# Tuning a nanobody against a Bacillota phosphomannomutase

The target is phosphomannomutase from Bacillota, possibly just one domain of it.

Target sequence: MQYRDTGRNSKCTPESWNKARKELIDAIVCMGYPEEFGEMIARNLRSEKMMRRMTAYLFSAKPRTAEEIADEMLALMSDRERWIAKKESEQANARYNEFLNGRSEEESK

Starting nanobody (the binder), numbered sequentially like the target: QVQLQESGGGLVQPGGSLRLSCAASGTSVRSNWMGWYRQAPGKERELVASILRRGVTLYAESVEGRFTISRDNVKNTLYLQMNSLKPEDTAMYYCRDQDTKSWGQGTQVTVSS

Structure prediction before any mutation:
């Protein structure tokens, strides 16, 4: 456990990250899903900010299925992936994005 | 009943690749939430990859970017493509049907020079 006595950075400490992770996993478990599902969601979101947004979503939208939870996780992740793809596509062909989304043809059916 | 049979493990050098298979019967890999777990000597079994019913894939941090979970609905078979293998990936690998709570018997992966 590490503390940085700077006041502003206390929100983004290892303790703050761990608390956000625990709260997210607890919320998912409280909704009746396995703890391991909660752990996978938290790992894929990675950041404290995204985990807090997911937790807020769970309490406000009250999704009814694991698929809805996973869909929101993907939406939160795609903001990050969209930023990365934007930098690449502004100079490079969009082939990289098509490669990453190689299942788009199957989904368009 | 539900049966899950893993195969494809073996001895491989660091940096190498393996593809694990999990042939399923009595259950449907397309319809079910499936996962791959691993257990290293002296450690608890850990979830490394999961695929939900609609195809969303989830990975543990330690394998993300190197492992890919997939399925073949015609063969009713779940796969784990493991690339850039490291000695710390050495473990017994298990397929699990998360909906039925069923386990396979495991296949050994050993990454060693």

Everything said here about structure and binding comes from computation, with nothing measured.

## CDR2 and its neighbors

Round 1. The starting binder has no reliable pose, so its R53, in the CDR2 loop, has no known partners. What does R to A at position 53 do?

Prediction: The variant binds much more tightly and becomes the baseline. A53 makes a backbone hydrogen bond with target E67. Removing the long side chain may let the loop settle against that helix.

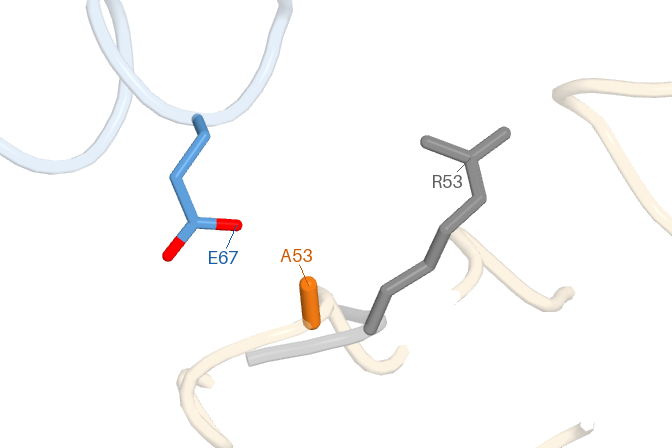
R to A at position 53 beside target E67, with the old side chain gray, the new one orange and the target blue. The close-ups each come from a single predicted structure, whose polar contacts are dashed; some don't hold up in repeat predictions, and the text doesn't count them.

Round 2. Binder L52 rests on target A66 and E67, Y59 has a backbone hydrogen bond with R43, and Q98 in CDR3 grazes P34. What about L to D at position 52, Y to H at 59 and Q to R at 98?

Prediction: Much weaker binding is expected, and no dependable pose emerges. Aspartate could repel E67, though any of the three changes may be responsible.

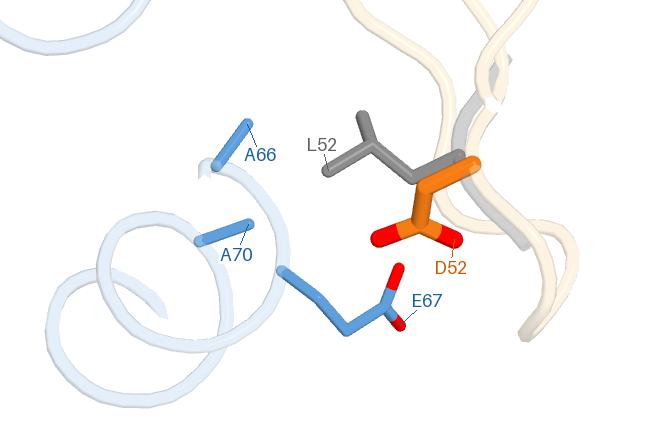
L to D at position 52, overlaid on the baseline pose near target A66, E67 and A70.

Round 3. In CDR1, binder N32 has no lasting contact, while W33 lies against target Y33, F37 and A66. Binder R54 forms salt bridges with E67 and D71. How do N to S at position 32, W to F at 33 and R to K at 54 fare?

Prediction: The trio binds far more weakly. S32 stays free and F33 keeps the same partners, but K54 bridges only to D71. Lysine may be unable to span two acids as arginine's broad tip does, although the smaller ring could also matter.

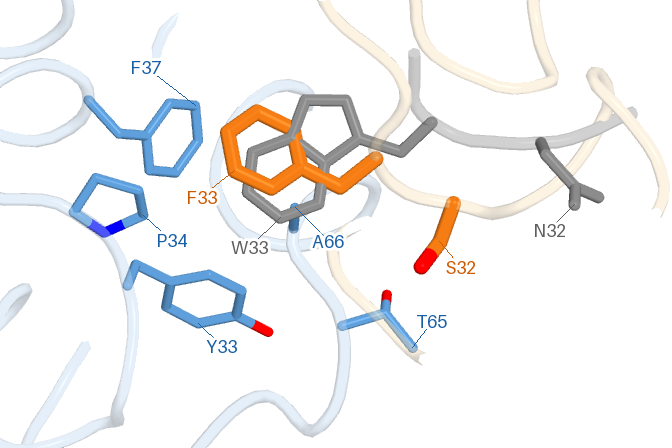
W to F at position 33 and N to S at 32, with target Y33, P34, F37 and A66.

Round 4. Binder Y59 meets target R43 through a backbone hydrogen bond. Does Y to F at position 59 matter?

Prediction: Binding is about as tight as before, and the baseline stands. The bond survives, and binder E64 now leans on R43. The hydroxyl seems dispensable.

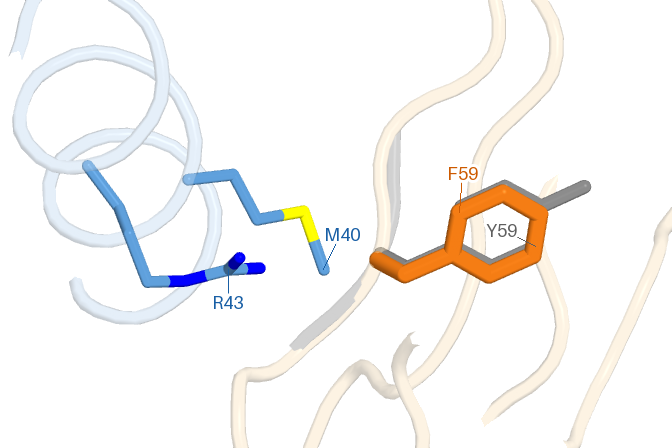
Y to F at position 59, near target M40 and R43.

Round 5. Binder L58 nestles among target F37, M40 and M73. What comes of L to R at position 58?

Prediction: This variant binds much more weakly, with no convincing pose. Burying a charge among those nonpolar side chains is probably too costly.

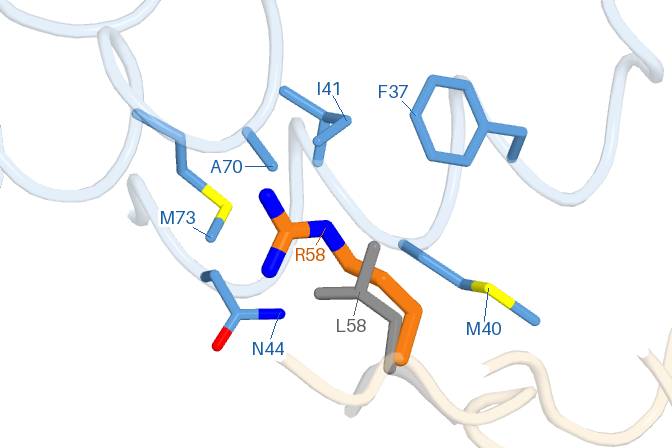
L to R at position 58, overlaid on the baseline pose among target F37, M40 and M73.

Round 6. Binder L52 covers target A66 and E67, R54 pairs with E67 and D71, and Y59 bonds with R43. What follows from L to H at position 52, R to S at 54 and Y to V at 59?

Prediction: The binder holds more weakly, in a different pose. H52 hydrogen-bonds to target S78, while S54 and V59 find no steady partner. Losing several anchors together may release the original arrangement.

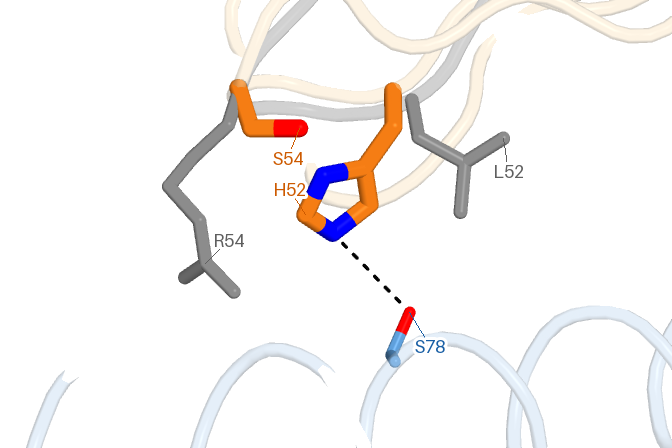
L to H at position 52 and R to S at 54, with the old binder overlaid on the new pose near target S78.

## The nonpolar patch around target F37

Round 7. Binder L52 touches target A66 and E67, and L58 touches F37, M40 and M73. How do L to F at position 52 and L to I at 58 play out?

Prediction: Binding is tighter, and the pair enters the baseline. Both keep their partners, with F52 adding F37 and A70, and I58 adding A70 and L74. Binder W33 reaches P34, and binder Y37 and R45 replace E46 against target E36. Broader nonpolar packing plausibly outweighs the loss of the A53 bond to E67 and the R54 bridge to D71.

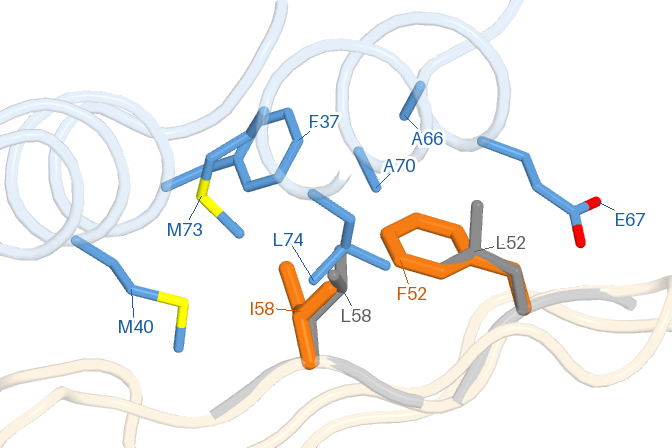
L to I at position 58 and L to F at 52, with the old binder overlaid on the new pose near target F37, M40, A70 and L74.

Round 8. Binder F52 spans target F37, A66, E67 and A70, and Y59 now has its backbone hydrogen bond with N44. What about F to M at position 52 with Y to I at 59?

Prediction: The variant binds far more weakly and lacks a reliable pose. Both changes remove an aromatic ring, and either loss could be the cause.

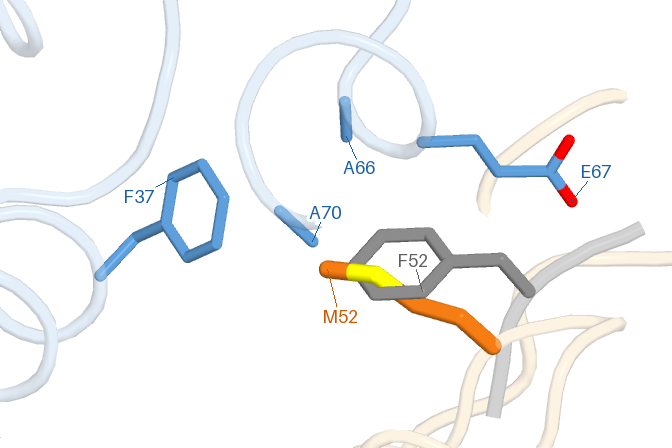
F to M at position 52, facing target F37, A66, E67 and A70.

Round 9. Binder F52 has those same four partners, while T57 just brushes target L74. Where do F to I at position 52 and T to L at 57 lead?

Prediction: Binding is much weaker, and the pose is uncertain. Branched isoleucine may fit poorly where a flat ring lay, but L57 could share the blame.

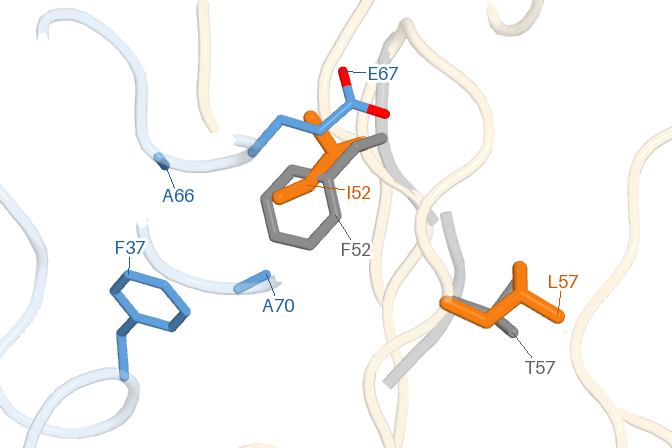
F to I at position 52 and T to L at 57, overlaid on the baseline pose near target F37, A66, E67 and A70.

Round 10. Binder S50 has no steady partner, I58 contacts target F37, M40, A70, M73 and L74, and Q98 skims P34. What happens with S to T at position 50, I to L at 58 and Q to L at 98?

Prediction: This combination binds more tightly, and all three changes carry forward. The pose shifts: T50 grazes M40, L58 sits on F37, M40 and M73, and L98 packs against P34. The A53 bond to E67 and the R54 bridge to D71 return. Binder E46 takes over from Y37 and R45 at target E36, and L47 leaves target F37.

Leucine suits proline's nonpolar ring, and the restored polar contacts may help too. Since position 58 is back to its original residue, round 7's lasting contribution is F52.

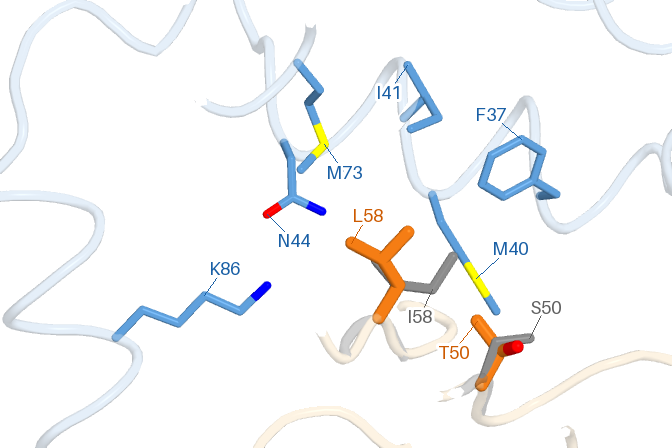
I to L at position 58 and S to T at 50, with the old binder overlaid on the new pose near target F37, M40 and M73.

## Target E67, D71 and the adjoining helix

Round 11. Binder R54 packs against target E67, shares a backbone hydrogen bond with it, and forms salt bridges with E67 and D71. What does R to F at position 54 do?

Prediction: The change makes binding much weaker. F54 rests on E67 and A70, but both salt bridges vanish, as do the backbone bonds at 53 and 54. Packing apparently cannot replace charge pairing here.

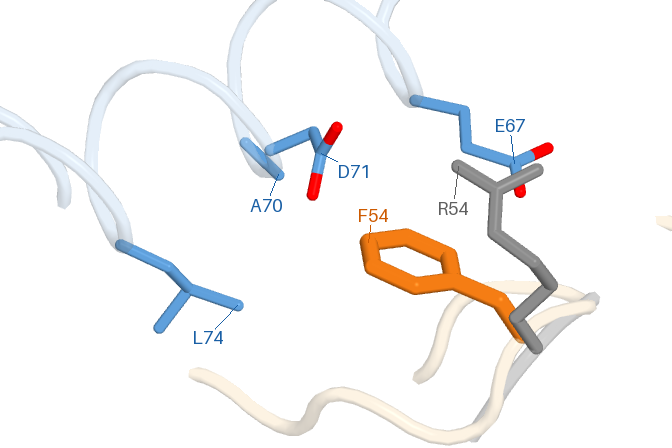
R to F at position 54, beside target E67, A70, D71 and L74.

Round 12. Binder A53 bonds with target E67, R54 pairs with E67 and D71, and L58 meets F37, M40 and M73. How about A to S at position 53, R to E at 54 and L to F at 58?

Prediction: Far weaker binding results, without a trustworthy pose. Glutamate facing two acids is a likely culprit, and F58 might also crowd its site.

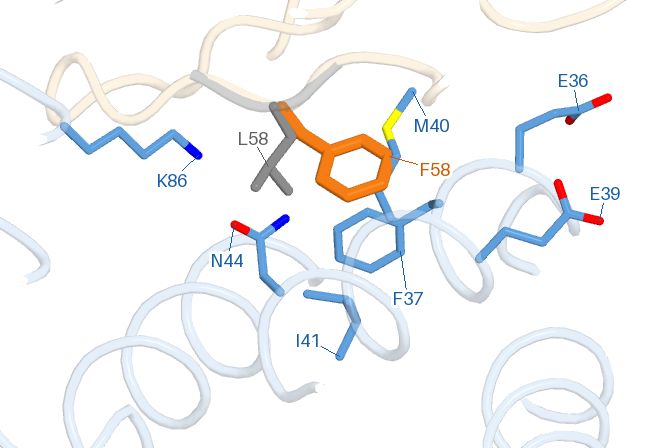
L to F at position 58, overlaid on the baseline pose near target F37, M40 and N44.

Round 13. Binder R54 bridges target E67 and D71. What is the effect of R to Y at position 54?

Prediction: The variant binds much more weakly. Y54 lies against both acids and hydrogen-bonds to D71, but a neutral hydroxyl seems a poor substitute for a positive charge.

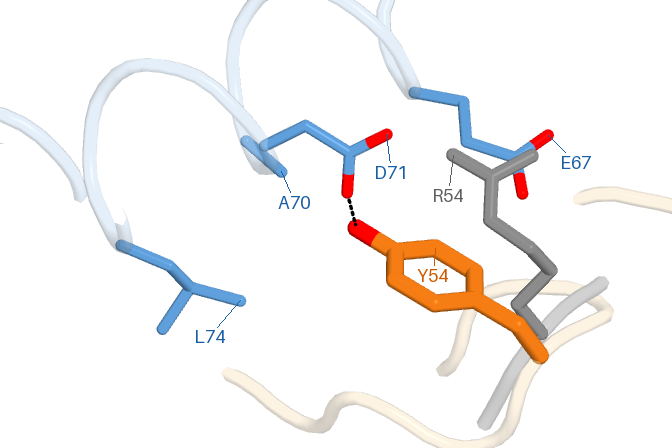
R to Y at position 54, with target E67, A70, D71 and L74.

Round 14. Binder G55 and T57 make backbone hydrogen bonds with target K87 and K86 respectively, and T57 also bonds with E90. What do G to Q at position 55 and T to Y at 57 bring?

Prediction: Together they bind far more weakly. Q55 hydrogen-bonds to D71, Y57 has no stable contact, and A53 and R54 lose their backbone bonds with E67. The bulkier residues may distort or displace the loop.

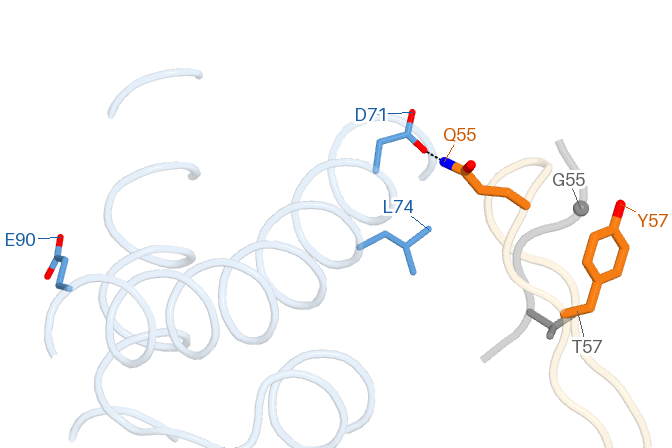
G to Q at position 55 and T to Y at 57, near target D71, L74 and E90.

## Around target P34, F37 and M40

Round 15. Binder T50 only lightly touches target M40. How does T to L at position 50 fare?

Prediction: Binding becomes much weaker. L50 gains packing against F37 and M40, while binder E46 loses target E36. These contacts hardly explain so large a drop, though crowding is possible.

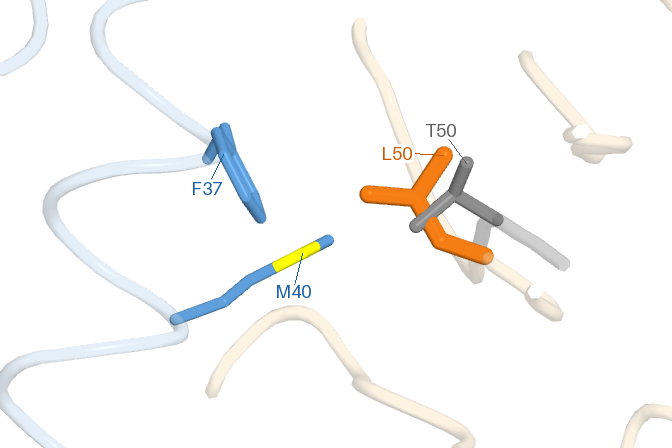
T to L at position 50, next to target F37 and M40.

Round 16. Binder L98 sits against target P34. What changes with L to I at position 98?

Prediction: The isoleucine variant binds more weakly. I98 makes no lasting contact, perhaps because branching closer to the backbone leaves it short of the proline.

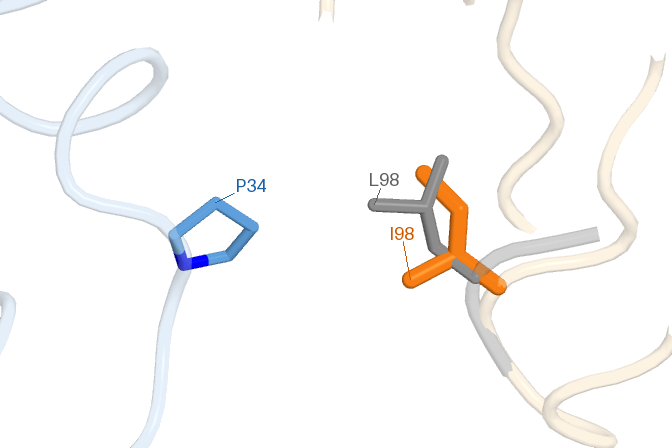
L to I at position 98, near target P34.

Round 17. Binder F52 lies across target F37, A66, E67 and A70. What about F to Y at position 52?

Prediction: Much weaker binding is expected, with no reliable pose. The added hydroxyl may lack room or a bonding partner in this largely nonpolar spot.

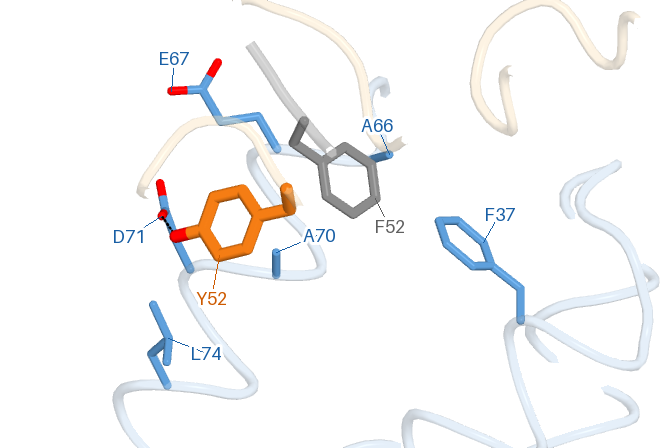
F to Y at position 52, among target F37, A66, E67 and A70.

Round 18. Binder W33 covers target Y33, P34, F37 and A66, A53 bonds with E67, and R54 bridges E67 and D71. What follows from W to F at position 33, A to R at 53 and R to K at 54?

Prediction: The set binds far more weakly. F33 keeps only F37, R53 packs on E67 without the backbone bond, and K54 again bridges only to D71. Each loss could contribute.

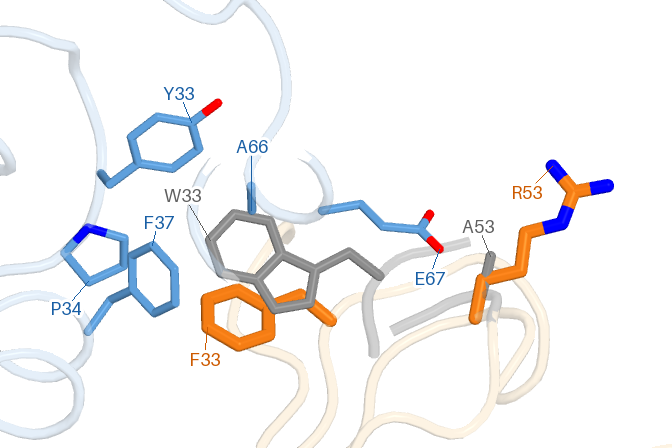
W to F at position 33 and A to R at 53, with target Y33, P34, F37, A66 and E67.

Round 19. Binder F52 contacts target F37, A66, E67 and A70, A53 bonds with E67, and L98 touches P34. How do F to L at position 52, A to R at 53 and L to Q at 98 turn out?

Prediction: Restoring these starting residues makes binding much weaker. L52 reaches only E67, and Q98 loses P34. R53 keeps the backbone bond and packs on E67, but R54 loses its salt bridge there. Thinner nonpolar packing probably explains part of the decline.

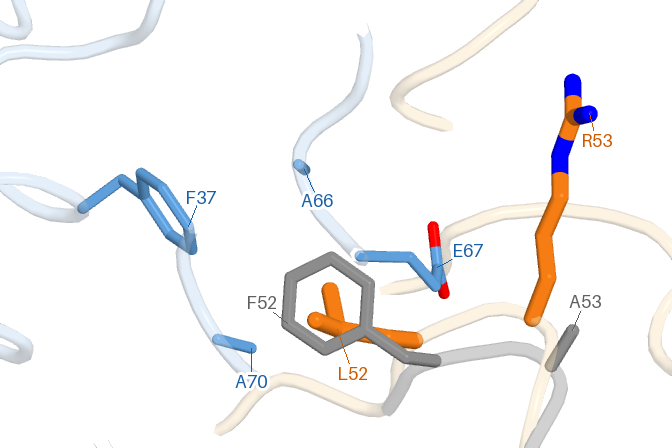
F to L at position 52 and A to R at 53, near target F37, A66, E67 and A70.

## What this target wants from a binder

The best design is the round 10 baseline, predicted to bind much more tightly than the start, with a confident interface. It carries T50, F52, A53 and L98.

Final sequence: QVQLQESGGGLVQPGGSLRLSCAASGTSVRSNWMGWYRQAPGKERELVATIFARGVTLYAESVEGRFTISRDNVKNTLYLQMNSLKPEDTAMYYCRDLDTKSWGQGTQVTVSS

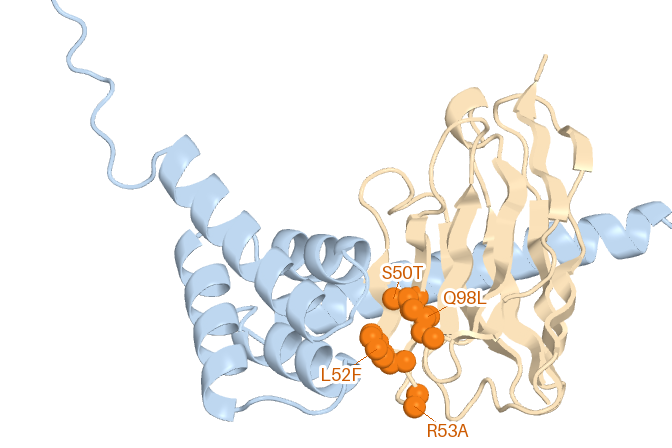
The final complex, with the target pale blue, the binder pale orange and the side chains that differ from the start as orange spheres.

The predictions favor a nonpolar core around target F37, built from binder W33, F52 and L58, with L98 covering target P34. Beside it, they favor a small alanine at binder position 53 and arginine at 54 to pair with target E67 and D71.

Binder G55 and T57 add hydrogen bonds to target K87, K86 and E90, although they were never changed alone. Position 59 accepted phenylalanine as well as tyrosine. Binder framework residues complete the modelled rim: E46 and L47 at target E36, E61 and E64 at R43, and Q81 and N83 at N97.

The predictions argue against leucine at binder position 50, tyrosine at 52, arginine at 53 or 58, a neutral ring at 54 and isoleucine at 98. They favor nonpolar side chains that fit closely, with a positive charge facing the target's two acids.